# Side-chain swaps in an antibody Fv against HPr

The target is the phosphocarrier protein HPr from Lachnospiraceae.

Target sequence: MKQFDFVVQASVGIHARPAMQLVNLTRKFQSNIKLSYNGNSANAKNIVSVLMLRANQGAEVVFLINGPDEEEAYKQLQEFCETNL

Starting Fv, with each chain numbered sequentially: VH: QVQLVQSGAEVKKPGASVKVSCKASGYTFPSYIINWMRQAPGQGLEWMGWIVPAIGEPTYADKFQGRVTFTLDTSISTAYMELSRLRSDDTAVYYCARALDNEGVGNFAYWGQGTLVTVSS VL: DVVMTQSPLSLPVTLGQPASISCRSSQSLDVNEGDDFLHWYLQKPGQSPQLLIYLASNRASGVPDRFSGSGSGTDFTLKISRVEAEDVGVYYCMQSWDYPLTFGQGTKLEIK

Modelled complex:
Amino acid sequence: MKQFDFVVQASVGIHARPAMQLVNLTRKFQSNIKLSYNGNSANAKNIVSVLMLRANQGAEVVFLINGPDEEEAYKQLQEFCETNL
Amino acid sequence: QVQLVQSGAEVKKPGASVKVSCKASGYTFPSYIINWMRQAPGQGLEWMGWIVPAIGEPTYADKFQGRVTFTLDTSISTAYMELSRLRSDDTAVYYCARALDNEGVGNFAYWGQGTLVTVSS
Amino acid sequence: DVVMTQSPLSLPVTLGQPASISCRSSQSLDVNEGDDFLHWYLQKPGQSPQLLIYLASNRASGVPDRFSGSGSGTDFTLKISRVEAEDVGVYYCMQSWDYPLTFGQGTKLEIK
């Protein structure tokens, strides 16, 4: 199991294009990927659940990654966040 | 029996605006994204963007940014698309659509009947 | 933008014969485990588009099993094992891998 925090820098937050790209990335992995914000959590593979977190710019979010490819998912999700969120 | 029923055909002059409605029924309206597409006569389909009814957040394809506005009236389960500063090449059938489920983007299983907008001088 | 290129653009077919439509994307639509973000639609004359195949190979509800989708990465195929009169229309592929969502230019299937 891998976990990391991230503070959203993108002005649009985790919405629109960043949210679509996040969901498309997370679906590449067999691991379960959970995204949490402000006491709420979403299956990071479900676009509506992610959008309903309402994680705007400045939000501190937590990724929880658990499964057979968790190391690669962790690496790629951190890179995604740094370049797109 | 998910249904999307759109408003009727419109004829507009260049420079005007048009507002197309899409009334949803047969499902929990706020729970699913509404997508908008258009199709010029004899041409292919073009995605214009989407709106998330649960939060009222629109996303627009870059080509339409600044001219299109997506809005909602959730009390009547209705989405709206307004296109401003119309040009003759905006003549098209406009469609609303909903995905099959929440775990897919782009798997549009439910479409409105289309709204023809004709822009002519 | 991801460019979707269909071939052929016009496809005359004899009733009862197979048909095949190709769709190629300008970038890979792959995910692990074969969930490619590629979808197929049929627009029959005078109608709205209807979903045929989603995620490259899954038939939508009510779509006859003579329709099948295959492919991965950048190359995708829609096959009709035996063309029926009701299959006439324009077939579109569409990708939902990256923003904005983009369609192929369409393939018009006609009975000759």

All structures and binding effects here are computed estimates that only experiments could confirm.

## Heavy CDR-H2, CDR-H3 and the light-chain loops

Q: How is binding predicted to change with V to W at heavy position 52, N to Q at light 32 and S to Q at light 96?

A: It is greatly impaired, and the start remains the working design. There, heavy V52 grazes target L51, light N32 rests on target K28, and light S96 makes a backbone hydrogen bond to target N24. All three replacements are larger, so crowding is plausible, but the mutant has no reliable pose to show it.

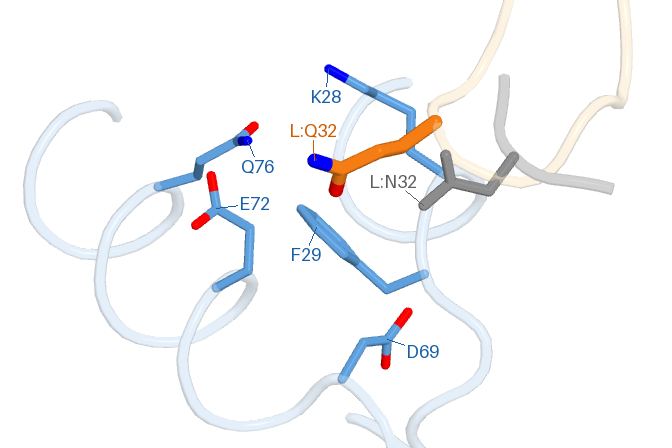
N to Q at light 32, overlaid on the earlier pose, with the old side chain gray, the new one orange and target residues including K28 and Q76 blue. These views use one predicted model apiece and draw its polar contacts as dashes; a bond that most other predictions lack is treated as absent in the text.

Q: Do D to V at light position 30, N to T at light 32 and Y to P at light 99 reduce the predicted hold on the target?

A: Yes, the hold is reduced, so the swaps are dropped. Originally light D30 and N32 lie by target K28, and light Y99 lies against target R17. Proline may distort CDR-L3, but the mutant cannot be placed with confidence and no swap can be singled out.

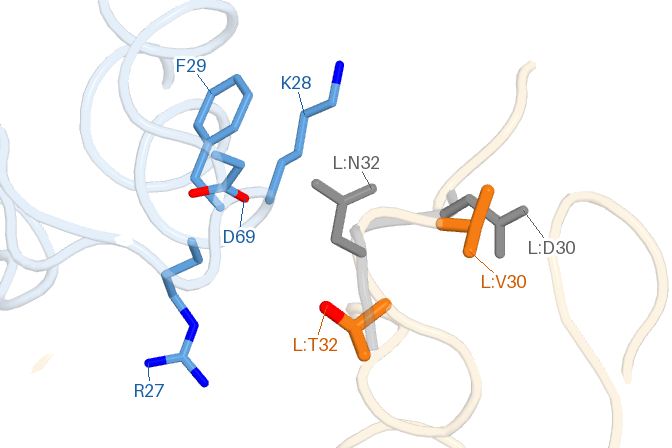
N to T at light 32 and D to V at light 30, overlaid on the earlier pose near target R27, K28 and F29.

Q: Do N to L at heavy position 102, D to P at light 35 and S to Y at light 96 make a weaker predicted binder?

A: Yes, weaker, and the start stays. Heavy N102 normally meets target N46, light S96 bonds to target N24, and light D35 has no steady partner. Leucine removes a polar amide, proline restricts the backbone and tyrosine adds bulk, but the uncertain pose leaves the cause open.

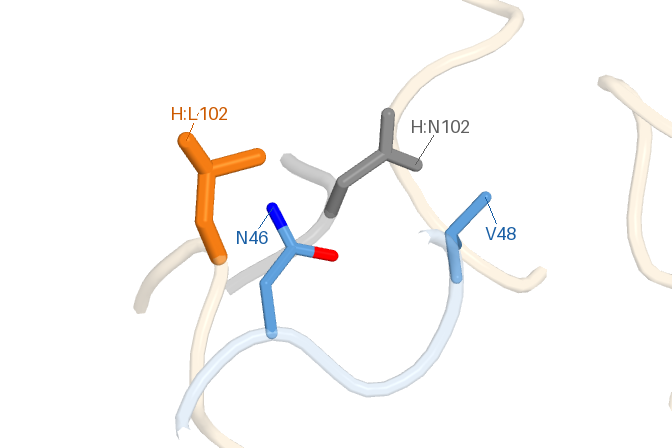
N to L at heavy 102, with target N46 and V48.

Q: Do W to R at heavy position 50, D to N at light 35 and S to T at light 96 make the modelled binder stickier?

A: No, far less sticky, so none is kept. The light swaps are chemically modest, whereas arginine puts a charge where heavy W50 covers target A16 and M20. That probably suits this nonpolar patch poorly, though the swap is never tested alone and no dependable pose emerges.

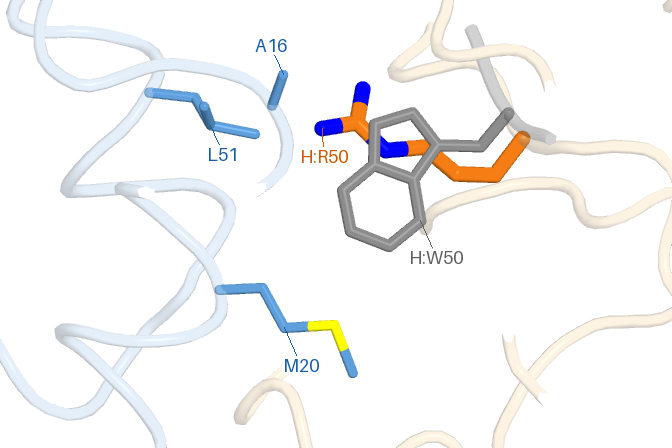
W to R at heavy 50, with target A16, M20 and L51.

## Heavy CDR-H1 and light CDR-L3

Q: Is the binder expected to be worse than the working design after S to Y at heavy position 31, I to L at heavy 33 and Y to L at light 99?

A: No, it is predicted to bind far better and becomes the working design. Heavy 31 still only brushes target V48, and heavy 33 still sits on target I47 and V48. Light L99 keeps the contact with target R17 and adds A16 and M20, nonpolar partners that should suit leucine.

Elsewhere, heavy V52 settles on target L51 and heavy N102 hydrogen bonds to target N46. Heavy E103 loses its backbone bond to target R27, and light L101 leaves target M20. Better nonpolar fit is a reasonable inference, but the credit belongs to the swaps as a group.

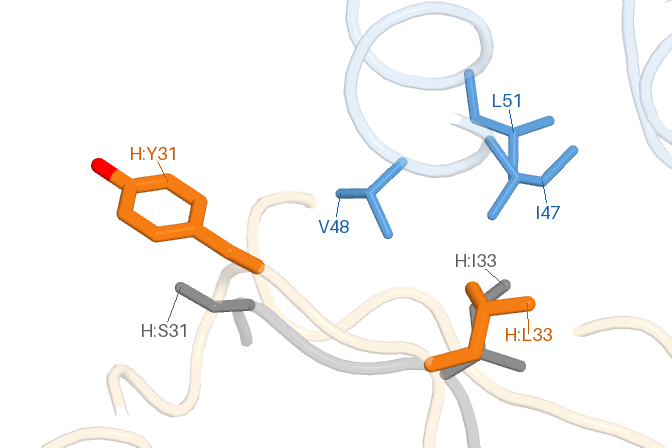
I to L at heavy 33 and S to Y at heavy 31, with target I47, V48 and L51.

Q: What is the predicted binding outcome of W to I at light position 97?

A: Improved binding, and the swap is carried forward. Tryptophan leans on target N24, while isoleucine only skims M20, Q21 and N24. However, light D35 now forms a salt bridge with target R27, and light F37 packs against that arginine. The smaller side chain may let neighbouring CDR-L1 seat better.

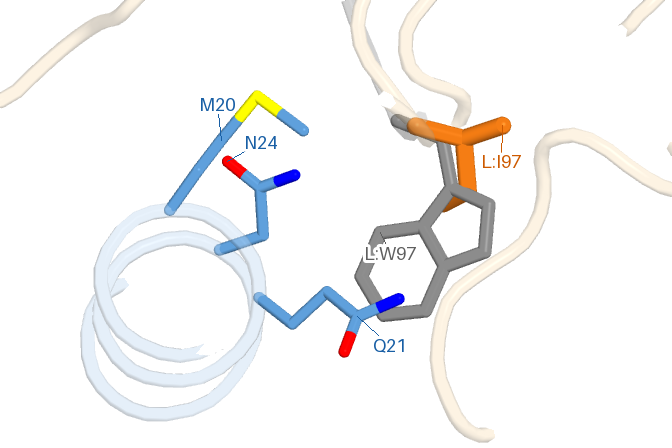
W to I at light 97, with target M20, Q21 and N24.

## Heavy CDR-H2 and CDR-H3

Q: Does A to S at heavy position 54 loosen the computed hold on the target?

A: No, the hold becomes firmer, and serine joins the working design. Both residues touch target M52, and the added hydroxyl shows no hydrogen bond to the target. Heavy N102 gains packing on target I47 and V48, heavy E103 regains its backbone bond to target R27, and heavy W50 leaves target M20. The benefit therefore seems indirect.

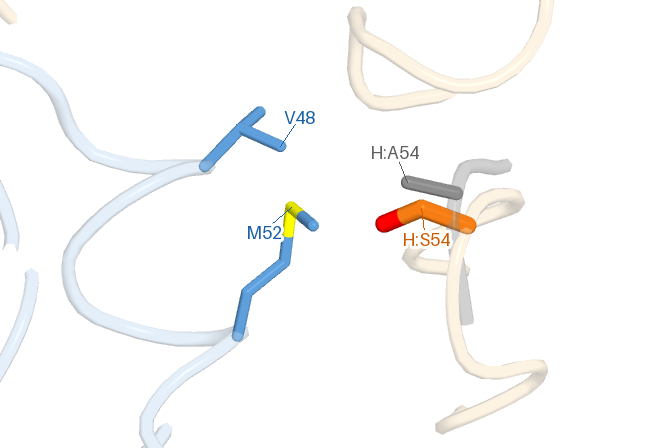
A to S at heavy 54, with target V48 and M52.

Q: Do I to Y at heavy position 55, E to Y at heavy 57 and N to L at heavy 102 weaken predicted binding?

A: Yes, it is far weaker, and the mutant is set aside. Heavy 55 keeps target R54 but loses M52, and heavy 57 still touches target H15 but no longer hydrogen bonds to it. Heavy N102 fits against target N46, I47 and V48, bonding backbone to backbone with I47, whereas leucine merely grazes K45, N46 and I47. These combined losses apparently outweigh new contacts elsewhere with target M20, K45 and R17.

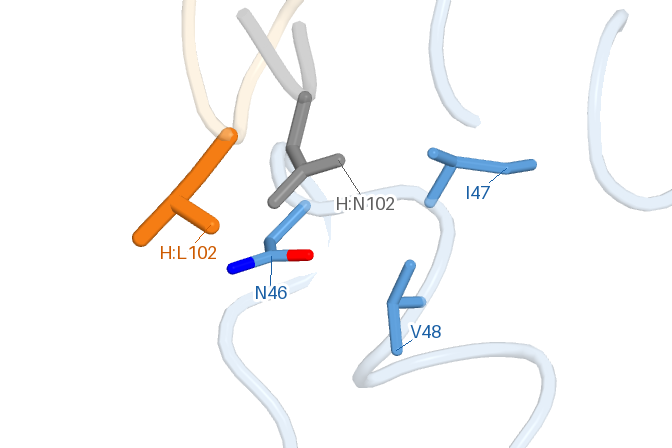
N to L at heavy 102, with target N46, I47 and V48.

## The light chain along the target helix around N24

Q: Does V to Q at light position 31 make the binder stickier in the prediction?

A: No, about equally sticky, so valine stays. Valine lies on target N24 and L25, while glutamine lies on Q21 and N24 and hydrogen bonds to the Q21 backbone. Light I97 also gains a backbone bond to target Q21, but light N32 loses its bond to target Q76 and heavy T59 leaves target A16. The changes appear to cancel.

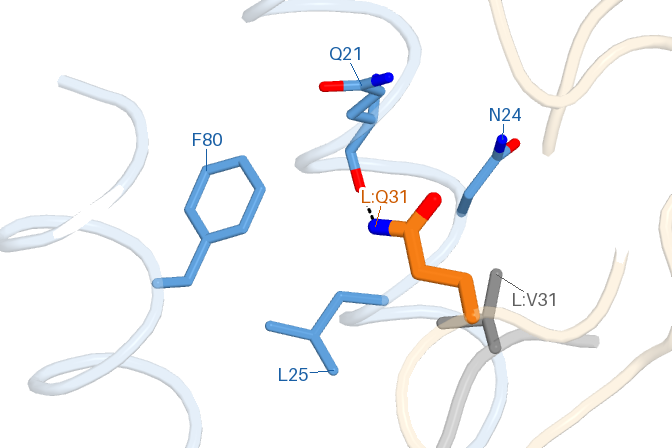
V to Q at light 31, with target Q21, N24 and L25.

Q: Is the binder worse than the working design after S to W at light position 96?

A: Yes, it is predicted to bind worse, and serine remains. Tryptophan preserves the backbone bond to target N24, adds further hydrogen bonding there and reaches target M20. Yet heavy N102 loses its packing on target N46 and I47 and its backbone bond with I47, gaining a backbone bond to N46 instead. The large ring may earn its contacts by displacing CDR-H3.

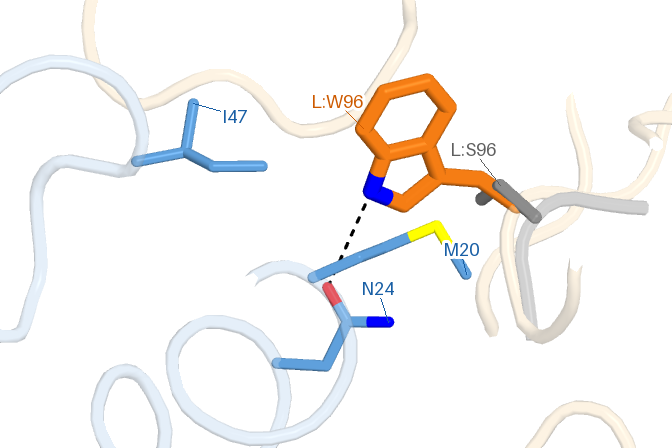
S to W at light 96, with target M20, N24 and I47.

Q: How does computed binding respond to N to T at light position 32 alone?

A: It is impaired, so asparagine is retained. In the working design, light N32 packs against target L25 and Q76, hydrogen bonds to Q76 and makes a backbone bond to K28. Threonine bonds only to K28, and light V31 shifts from target N24 to K28. Its shorter, branched side chain probably cannot reproduce the amide's fit.

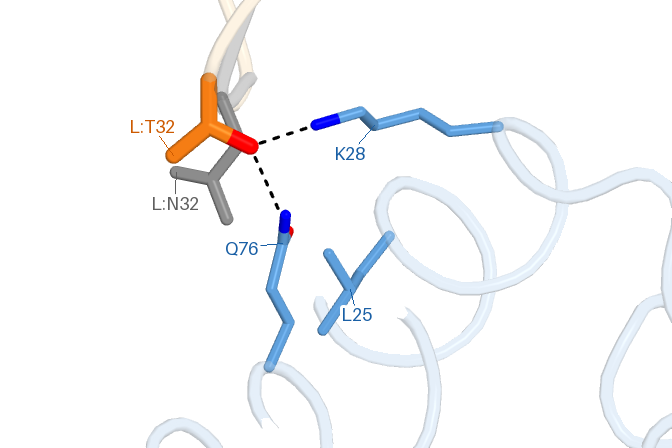
N to T at light 32, with target L25, K28 and Q76.

## The heavy chain around target I47, V48 and M52

Q: Does Y to W at heavy position 31 reduce the expected hold on the target?

A: No, the hold is essentially unaffected, and tyrosine stays. In the working design it rests on target M52, while tryptophan just brushes V48. That packing seems to contribute little.

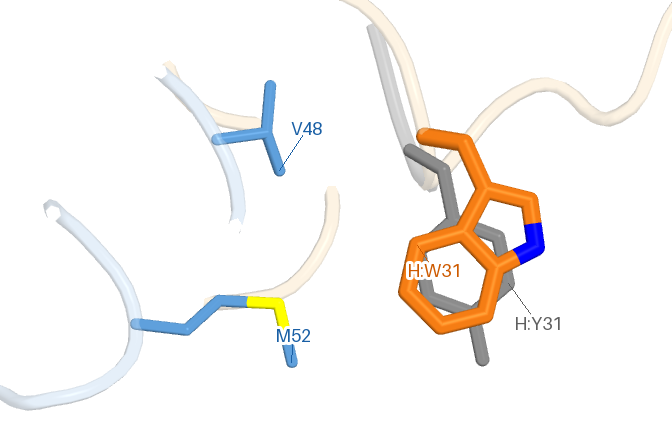
Y to W at heavy 31, with target V48 and M52.

Q: Does L to Y at heavy position 33 make this a weaker binder?

A: Yes, it is predicted to be far weaker, so leucine is kept. Leucine fits against target I47 and V48, and a longer, rigid ring with a hydroxyl may not suit that nonpolar space. The mutant yields no trustworthy pose to confirm this.

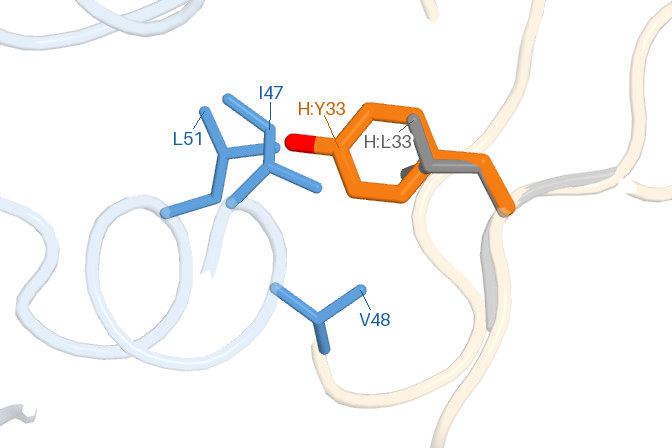
L to Y at heavy 33, overlaid on the earlier pose beside target I47, V48 and L51.

Q: Does V to L at heavy position 105 make the modelled binder stickier?

A: No, less sticky, and the swap is discarded. Leucine keeps valine's contact with target M20 and also reaches I47, but heavy N102 loses its own packing on that isoleucine. The longer side chain may be competing with its loop neighbour for space.

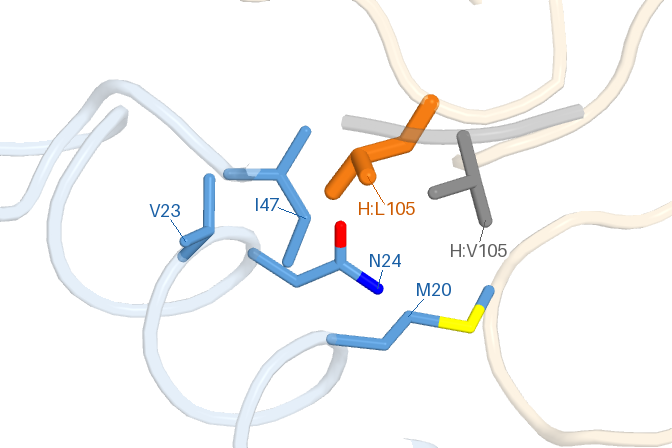
V to L at heavy 105, with target M20, V23, N24 and I47.

Q: Is the binder worse than the working design after Y to S at heavy position 31, S to A at heavy 54 and G to A at heavy 104?

A: No, predicted binding is about the same, and the working design stands. Heavy 31 trades target M52 for a faint touch on V48, while heavy 54 stays on M52. Heavy 104 moves from grazing target V23, N24 and I47 to grazing R27. Since serine at heavy 54 helps on its own, another swap may offset its removal, but the contacts do not show how.

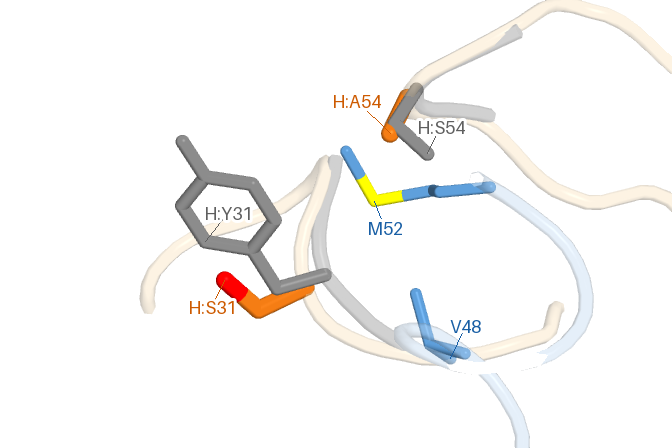
S to A at heavy 54 and Y to S at heavy 31, with target V48 and M52.

Q: What does Y to L at heavy position 31 do to predicted binding?

A: It is about unchanged, so tyrosine remains. Like tryptophan and serine, leucine gives up target M52 and only skims V48, which suggests a tolerant position.

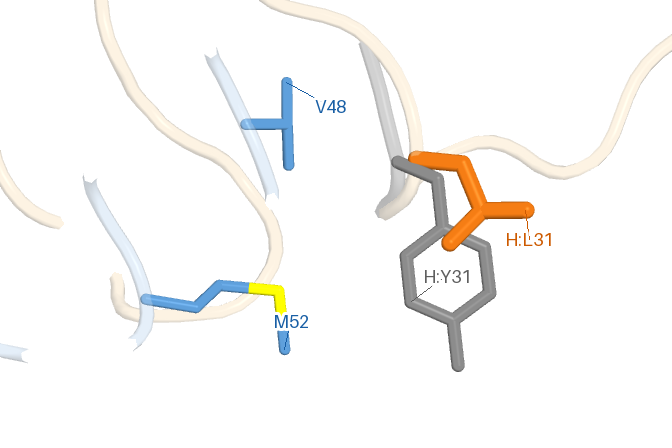
Y to L at heavy 31, with target V48 and M52.

## Light CDR-L1 and CDR-L3

Q: Do V to P at light position 31, S to Y at light 96 and L to T at light 99 reduce the predicted hold?

A: Yes, it is reduced, and the swaps are not adopted. Proline has no steady contact where valine meets target N24 and L25. Threonine only grazes target R17 and M20, where leucine covers both and A16. Tyrosine keeps the backbone bond to target N24 and adds M20.

Heavy W50 regains target M20 and light I97 bonds to target Q21, but heavy N102, heavy V105 and light N32 lose interactions with target I47, M20 and Q76, respectively. Thinner packing and crowding at light 96 could both contribute.

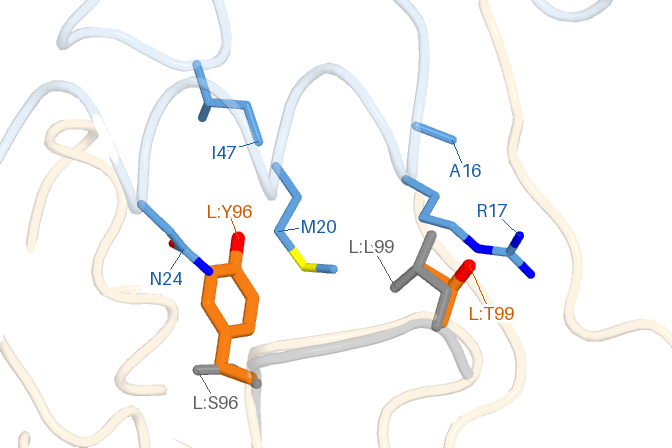
L to T at light 99 and S to Y at light 96, with target A16, R17, M20 and N24.

## The whole interface

The best design carries S to Y at heavy 31, I to L at heavy 33, A to S at heavy 54, W to I at light 97 and Y to L at light 99. It is predicted to bind far better than the start, with a confidently modelled interface.

Final design: VH: QVQLVQSGAEVKKPGASVKVSCKASGYTFPYYLINWMRQAPGQGLEWMGWIVPSIGEPTYADKFQGRVTFTLDTSISTAYMELSRLRSDDTAVYYCARALDNEGVGNFAYWGQGTLVTVSS VL: DVVMTQSPLSLPVTLGQPASISCRSSQSLDVNEGDDFLHWYLQKPGQSPQLLIYLASNRASGVPDRFSGSGSGTDFTLKISRVEAEDVGVYYCMQSIDLPLTFGQGTKLEIK

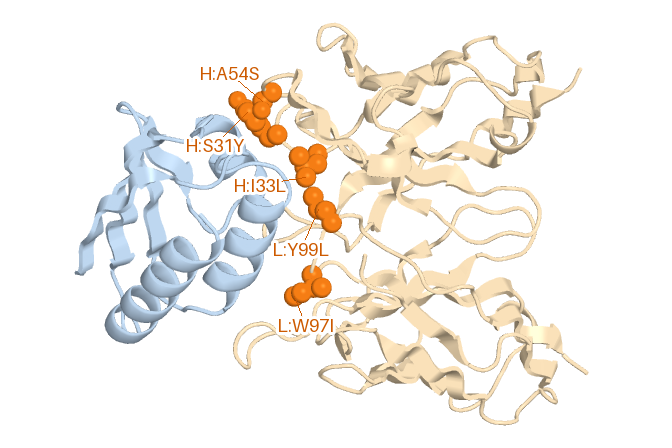
The final complex, with the target pale blue, the binder pale orange and side chains that differ from the start as orange spheres.

The predictions favor medium-sized aliphatic side chains on the target's nonpolar surfaces: leucine at heavy 33 on I47 and V48, leucine at light 99 on A16 and M20, and valines at heavy 52 and 105 on L51 and M20, respectively. Serine at heavy 54 and isoleucine at light 97 seem to help other residues engage, while heavy 31 accepts varied side chains.

Around this core, they favor polar partners: heavy N102 along target N46 to V48, heavy E57 at target H15, light N32 at target Q76, a small light S96 at target N24, and the acidic light D35 and D98 opposite target R27 and R17.

They disfavor tyrosine at heavy 33, extra bulk at light 96 or heavy 105, and threonine at light 32. Arginine at heavy 50, leucine at heavy 102 and prolines in the light loops are suspect too, though seen only in combination. Above all, the predictions favor side chains that fit without costing their neighbours existing contacts.